Engineer: A histidine sits among acidic residues, in a loop at the edge of a helical face on our target, a TfoX N-terminal domain-containing protein from Actinomycetes.

The target sequence is: MGTVVRMGRPSDDAVELLHEIAAILRAAGPVELGTMFHNPGIRTGTKIVAFIGSDDRLIVKVPRERALELIEQGRAAPLSMGRRTMREWIEVPAGDDLHTHDPSKTLETWSALTRESFDYVRSLLN

The starting nanobody is: EVQLVESGGGLVQPGGSLRLSCAASGFLISLAIMSWVRQAPGKGLEWIGRIYRAGSIKYNPSLKSLVTISRDNSKNTLYLQMNSLRAEDTATYYCATLLLSAINYKAKRYWGQGTTVTVSS

In silico complex, binder last:
């Protein structure tokens, strides 16, 4: 085996934004960084809150009606795993600013949606 | 209140070196994304680089060989080391931070007032 396959590995910029989001989210409750499906991610307790998938897409869990709203607005796409389309997991693209001098729009968008996911998944722990 | 104060600018001869400082107050730089940006007379802003919370640094590729960004968390100060300076490095140099609010998750950028570097014979 002479080839290291790195398909879909998140960029350093995306991972650093995820770390910034985790640091701020700790003010709202227990947060741990880790690896989810071989990708960098955030969890609360036993629940996955967010992770960075291929092409620097943020993957978060939100209630179904919210997921449909974001998809209809063109702000997200449903997460597909194989032939299965997930109902509450969505992919949120990085903005065009991620790799620029000022990634503030991506940071802001991702942090807001990660907080929504955090609140939702914590509500499921009861 | 967030404040950033740059210092260390001045007149330097071509080939010289200079270290700029950015003293931060109102927040901890160890918890923020910090950046250096410059603006030459009559030109737009040129990003130099940024340092992330964990210490990784991203440079503008066209400037990478000319500059080094560092920080001293105990002094809450960001640094820009510049070497082999040329006339085209004449600019006002700004320190900036990007802070993510834990309350409303809005990202806010703050700028210093800048320090001027003039490279001239």
């Amino acid at each position: 085996m002479g080839t290291v396959v790195r398909m879909g590995r998140p960029s350093d910029d995306a991972v650093e934004l995820l770390h910034e989001i985790a640091a701020i989210l700790r003010a709202a409750g227990p947060v741990e960084l880790g690896t989810m499906f071989h990708n960098p991610g955030i969890r609360t307790g036993t629940k996955i809150v967010a992770f960075i998938g291929s092409d620097d897409r943020l993957i978060v869990k939100v209630p179904r009606e919210r997921a449909l709203e974001l998809i209809e607005q063109g702000r997200a796409a449903p997460l597909s795993m194989g032939r299965r389309t997930m109902r509450e997991w969505i992919e949120v693209p990085a903005g065009d600013d991620l790799h620029t001098h000022d990634p503030s729009k991506t940071l802001e968008t991702w942090s807001a949606l990660t907080r929504e996911s955090f609140d939702y998944v914590r509500s499921l722990l009861n | 209140e967030v404040q950033l104060v740059e210092s260390g600018g001045g007149l330097v001869q071509p080939g010289g070196s200079l270290r700029l400082s950015c003293a931060a107050s109102g927040f901890l730089i160890s918890l923020a994304i910090m950046s250096w940006v410059r603006q030459a007379p009559g030109k737009g802003l040129e990003w130099i680089g940024r340092i992330y919370r964990a210490g990784s640094i991203k440079y503008n590729p066209s400037l990478k060989s000319l500059v080094t960004i560092s920080r001293d968390n105990s002094k809450n100060t960001l640094y820009l080391q510049m070497n082999s300076l040329r006339a085209e490095d004449t600019a006002t140099y700004y320190c900036a931070t990007l802070l993510l609010s834990a309350i409303n998750y809005k990202a806010k950028r703050y700028w210093g007032q800048g320090t001027t570097v003039t490279v001239s014979s």

Analyst: All structures and binding changes here are computed predictions, with nothing measured at the bench. Numbering is sequential along each chain and follows no antibody scheme. Each trial is compared with the template, meaning the best design so far.

Engineer: Before I order R50F in the binder's CDR2, does it hurt binding?

Analyst: Yes, predicted binding suffers. R50 forms a salt bridge with target D13, hydrogen-bonds to the backbone of T100 and H101, and rests against P103. Phenylalanine only touches H101, the loop histidine. A wholly nonpolar ring may suit this polar spot poorly.

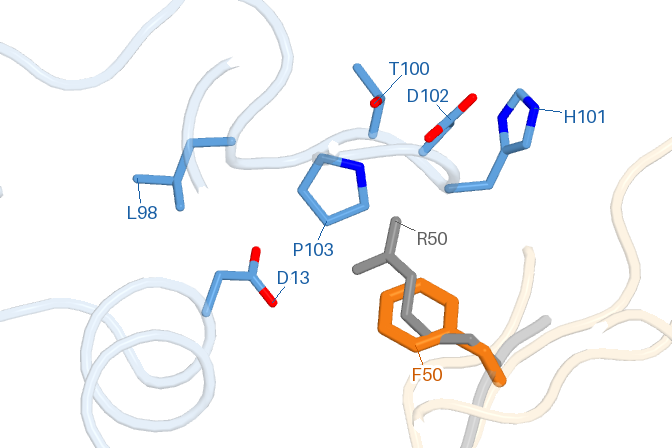
R50F, with the old side chain gray, the new one orange, and target residues including D13, T100 and H101 blue. Throughout, dashed lines are the polar contacts of just the one model drawn; only those that persist from model to model count as bonds in the text.

Engineer: Is R50H a stronger or weaker binder than the template?

Analyst: Neither, it is predicted to be about on par, so R50 stays. Histidine also keeps only a contact with target H101, so the lost bonds alone cannot explain the phenylalanine result. Its polarity may make the difference.

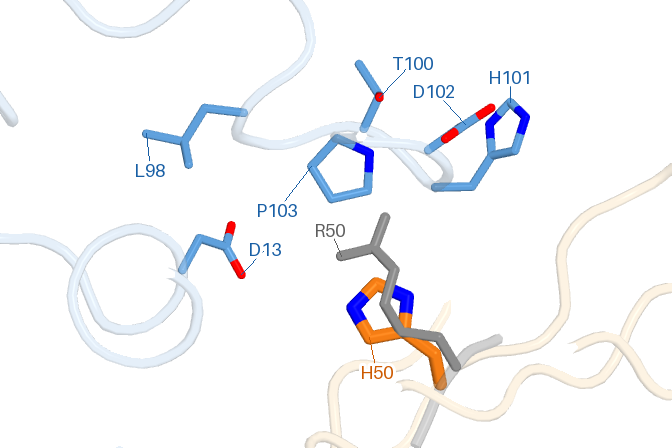
R50H beside target D13, T100, H101 and P103.

Engineer: Say we engineer Y105M/A107V into CDR3. Gain, loss, or no real change?

Analyst: A predicted gain, and this becomes the template. M105 gives up tyrosine's hydrogen bond to target R115 and its contact with L25, but still lies against I24, S111 and R115, and adds A112. V107 keeps the backbone hydrogen bond to target E108 and reaches L107, which binder L98 stops touching. Better nonpolar packing is plausible, though this trial cannot separate the mutations.

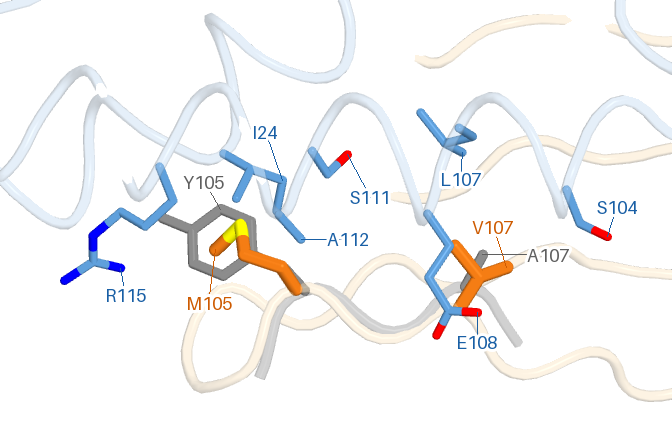
Y105M/A107V with target I24, L107, E108, A112 and R115.

Engineer: Would S101L in CDR3 hurt binding?

Analyst: No, it is essentially neutral in the prediction, and is not kept. S101 only grazes target I24, and leucine finds no lasting contact.

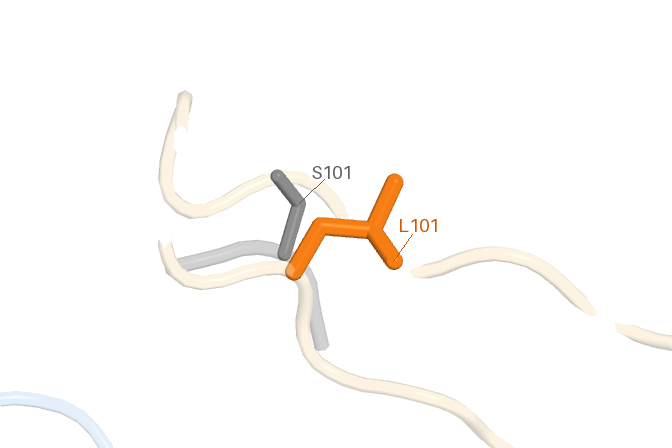
S101L, with no target residue near enough to draw.

Engineer: Is R109K, also in CDR3, stronger or weaker?

Analyst: Stronger, as modelled, and it joins the template. Both side chains form a salt bridge with target D102, so the contacts do not explain the gain.

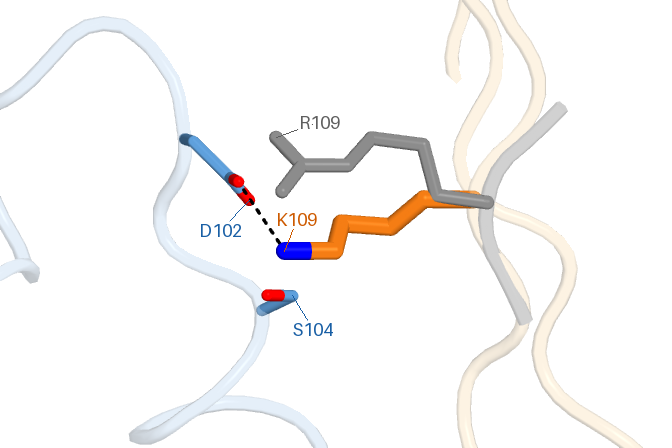
R109K beside target D102 and S104.

Engineer: Suppose we introduce Y52G/M105G. Gain, loss, or no real change?

Analyst: A large predicted loss. In CDR2, Y52 lies against target E16 and E20, while binder M105 covers the patch around target I24 and S111. The glycines keep almost none of this, and binder S56 loses its hydrogen bond to target E16. Lost packing and floppier loops could both contribute.

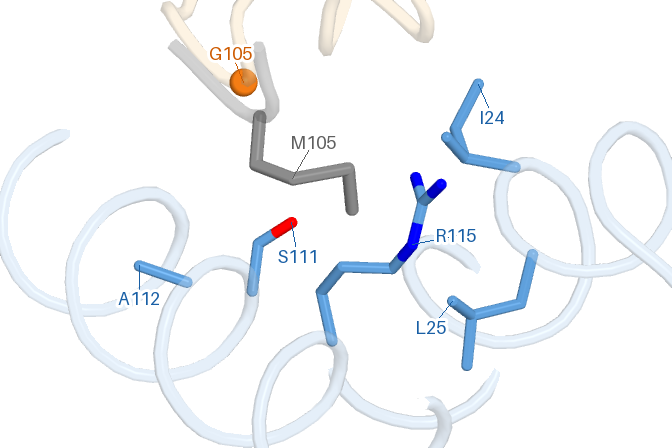
M105G with target I24, S111, A112 and R115.

Engineer: Before S101E/V107Y goes on the order sheet, does it hurt binding?

Analyst: Yes, predicted binding suffers badly. E101 makes no stable contact. Y107 holds on to target L107 and E108 but leaves S104, and binder L98, L100 and A102 each lose a contact. The bulky ring may displace CDR3, or the added negative charge may be unwelcome on this acidic surface.

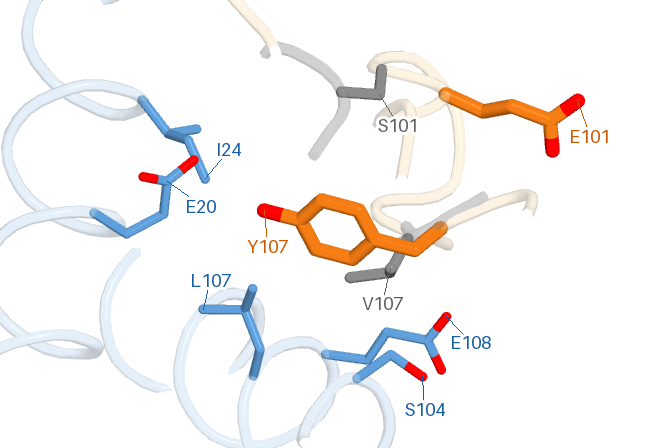
S101E/V107Y with target E20, I24, S104, L107 and E108.

Engineer: Does Y52R/R53I/L100F/A102T make a stronger or weaker binder?

Analyst: Far weaker, by prediction. The salt bridge to target E20 moves from binder position 53 to 52. F100 adds a contact with target L107, and T102 still touches target I24. Meanwhile binder R50 loses its hold on target T100, H101 and P103. That disruption may matter, but no single mutation can be blamed.

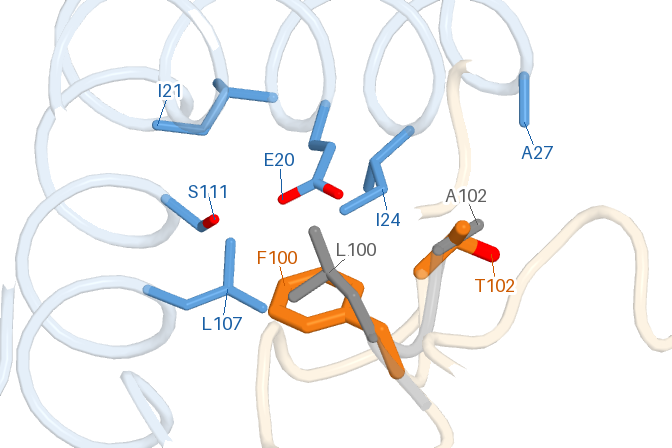
L100F/A102T with target I24, L107 and S111.

Engineer: Say we build Y52A/S56T/V107A/K109Y. Gain, loss, or no real change?

Analyst: A large computed loss. A52 no longer reaches target E20, T56 drops the hydrogen bond to target E16, and A107 loses its hold on target E108. Y109 bonds to the backbone of target H101 but cannot form the D102 salt bridge. Loosening several acidic contacts together probably outweighs the new ones.

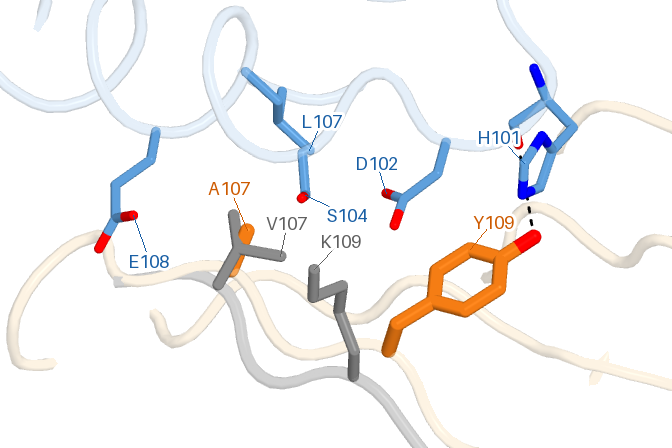
V107A/K109Y with target H101, D102, L107 and E108.

Engineer: If I order M105Y, does binding suffer?

Analyst: No, it is predicted to be essentially neutral, so the template keeps M105. Tyrosine regains target L25 and the R115 hydrogen bond while giving up A112. Since either residue serves, A107V looks the likelier source of the earlier paired gain.

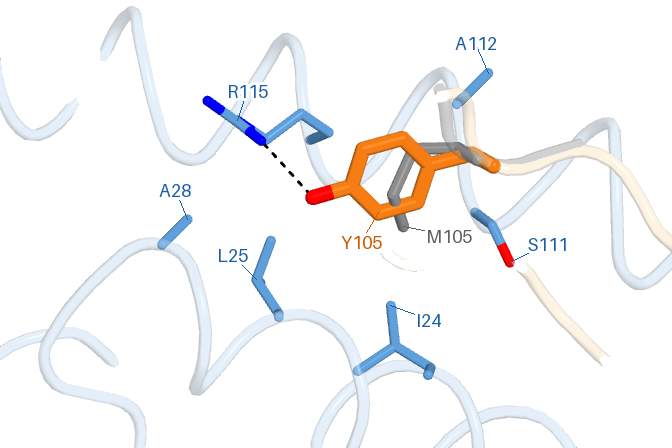
M105Y with target I24, L25, A112 and R115.

Engineer: Is S101V stronger or weaker than the template?

Analyst: About on par in the prediction, so serine stays. Like leucine, valine finds no steady partner on the target.

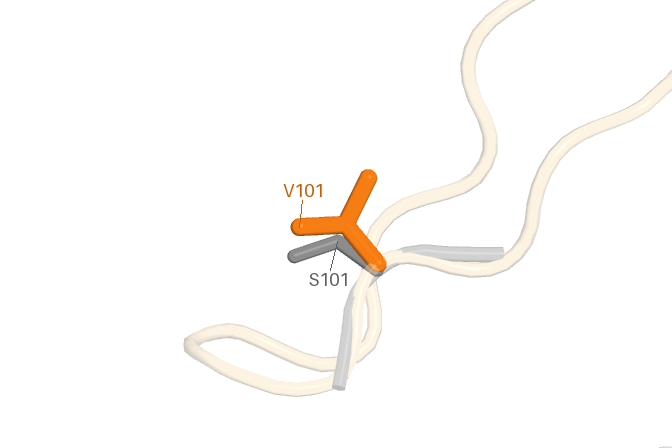
S101V, with no target residue close enough to show.

Engineer: Suppose we make L28A/A54T/L98M/M105Y in the binder. Gain, loss, or no real change?

Analyst: A predicted gain, and all four enter the template. Where A54 has no steady contact, T54 hydrogen-bonds to target E16 and touches H19. Binder position 28, in CDR1, stays off the interface, and M98 keeps leucine's contacts with target P103 and S104. Y105 adds target L25 and the R115 hydrogen bond without losing A112. Binder Y52 trades its contact with target E20 for a hydrogen bond to D13, and binder K109 gains one to target S104. T54 is an appealing explanation, but no variant isolates it.

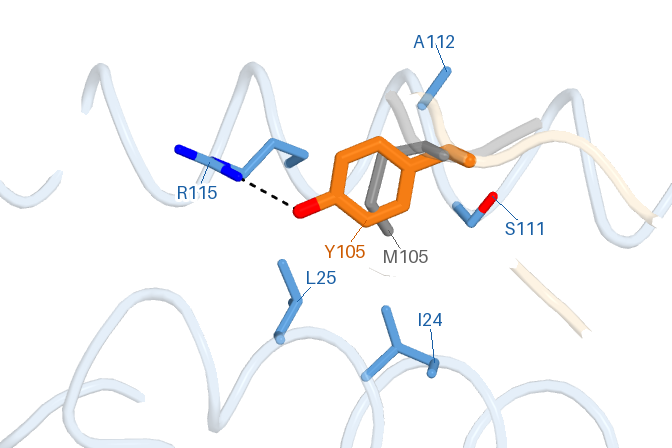
M105Y against target I24, L25, S111, A112 and R115.

Engineer: Before I order R50Y/R53H, does it hurt binding?

Analyst: Yes, binding is expected to suffer. Y50 hydrogen-bonds to the backbone of target H101 and D102 but loses the D13 salt bridge. H53 touches target H19, E20 and A23 but loses the E20 salt bridge. Since R50H alone is tolerated, the cost may lie in tyrosine's bulk, the charge lost at 53, or both.

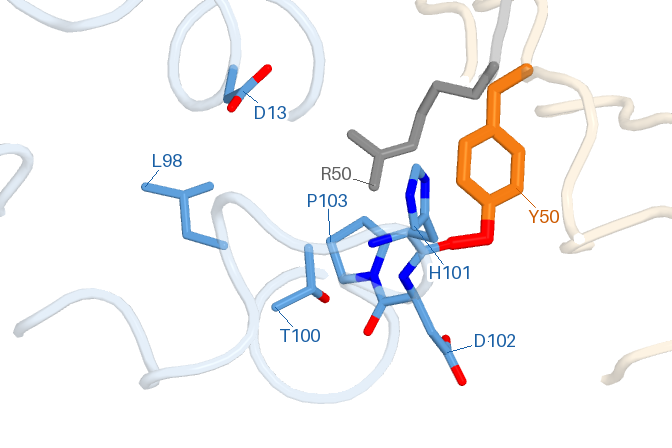
R50Y beside target D13, H101 and D102.

Engineer: Is K58N/K109H stronger or weaker?

Analyst: Neither, as modelled, and the template stands. The salt bridges to target D13 and D102 both become hydrogen bonds, and the bond to target S104 goes. Polar partners may be enough at these two positions.

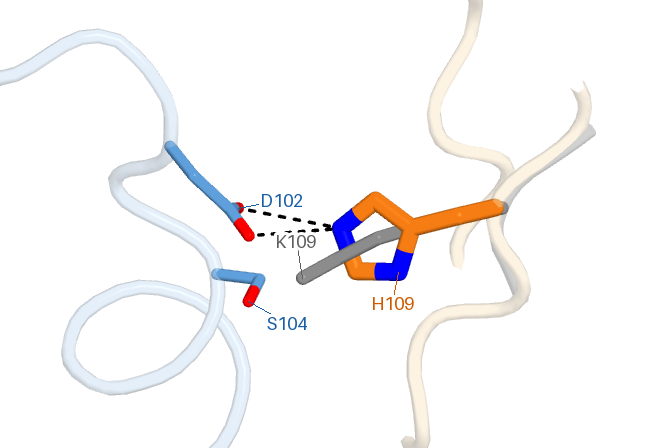
K109H beside target D102 and S104.

Engineer: Say we engineer in L31H/R53F/M98N/K106E. Gain, loss, or no real change?

Analyst: A large predicted loss. F53 gives up the salt bridge to target E20, and E106 puts a negative charge beside target E108. N98 swaps packing against target P103 and S104 for a hydrogen bond to S104, while H31, like leucine, only brushes target E20. Binder R50 also loses its bridge to target D13. Poorer charge matching is a likely cause, though the mutations are not separated.

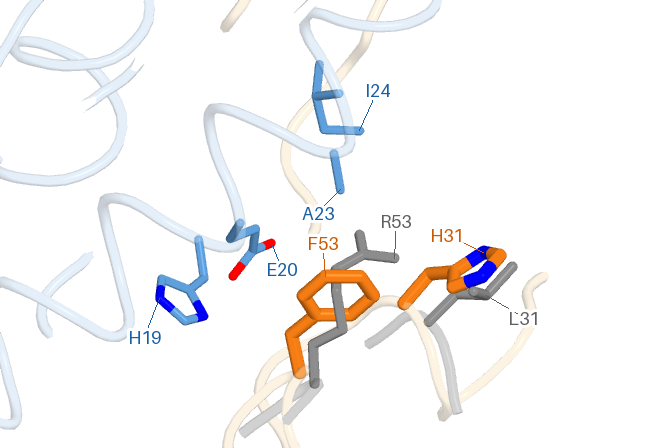
L31H/R53F with target H19, E20, A23 and I24.

Engineer: Which design comes out best overall?

Analyst: The one carrying L28A/A54T/L98M/A107V/R109K, with position 105 back at its original tyrosine. It is predicted to bind far better than the start, with a confidently modelled interface.

Its sequence is: EVQLVESGGGLVQPGGSLRLSCAASGFAISLAIMSWVRQAPGKGLEWIGRIYRTGSIKYNPSLKSLVTISRDNSKNTLYLQMNSLRAEDTATYYCATMLLSAINYKVKKYWGQGTTVTVSS

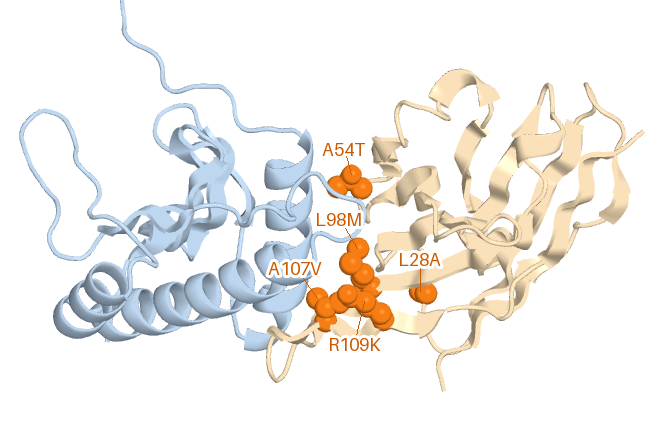
The final complex, with the target pale blue, the binder pale orange, and side chains that differ from the start as orange spheres.

Engineer: So what does this target want from a binder?

Analyst: The predictions favor a polar, positively charged CDR2 facing target D13, E16 and E20. That means arginine at binder positions 50 and 53, though histidine is tolerated at 50, and hydroxyl-bearing Y52, T54 and S56. Binder positions 58 and 109 suit lysine or a hydrogen-bonding substitute, with lysine preferred to arginine at 109.

In CDR3, they favor nonpolar packing from M98, L100, A102 and V107 across target I24, P103, S104 and L107, with tyrosine or methionine at binder position 105. Larger nonpolar residues at 101 add nothing.

They disfavor phenylalanine at binder position 50. On the less certain evidence of combined mutations, they also argue against stripping the side chains at 52 and 105, removing the charge at 53, placing a bulky ring at 107, or bringing more acidic residues to this already acidic face.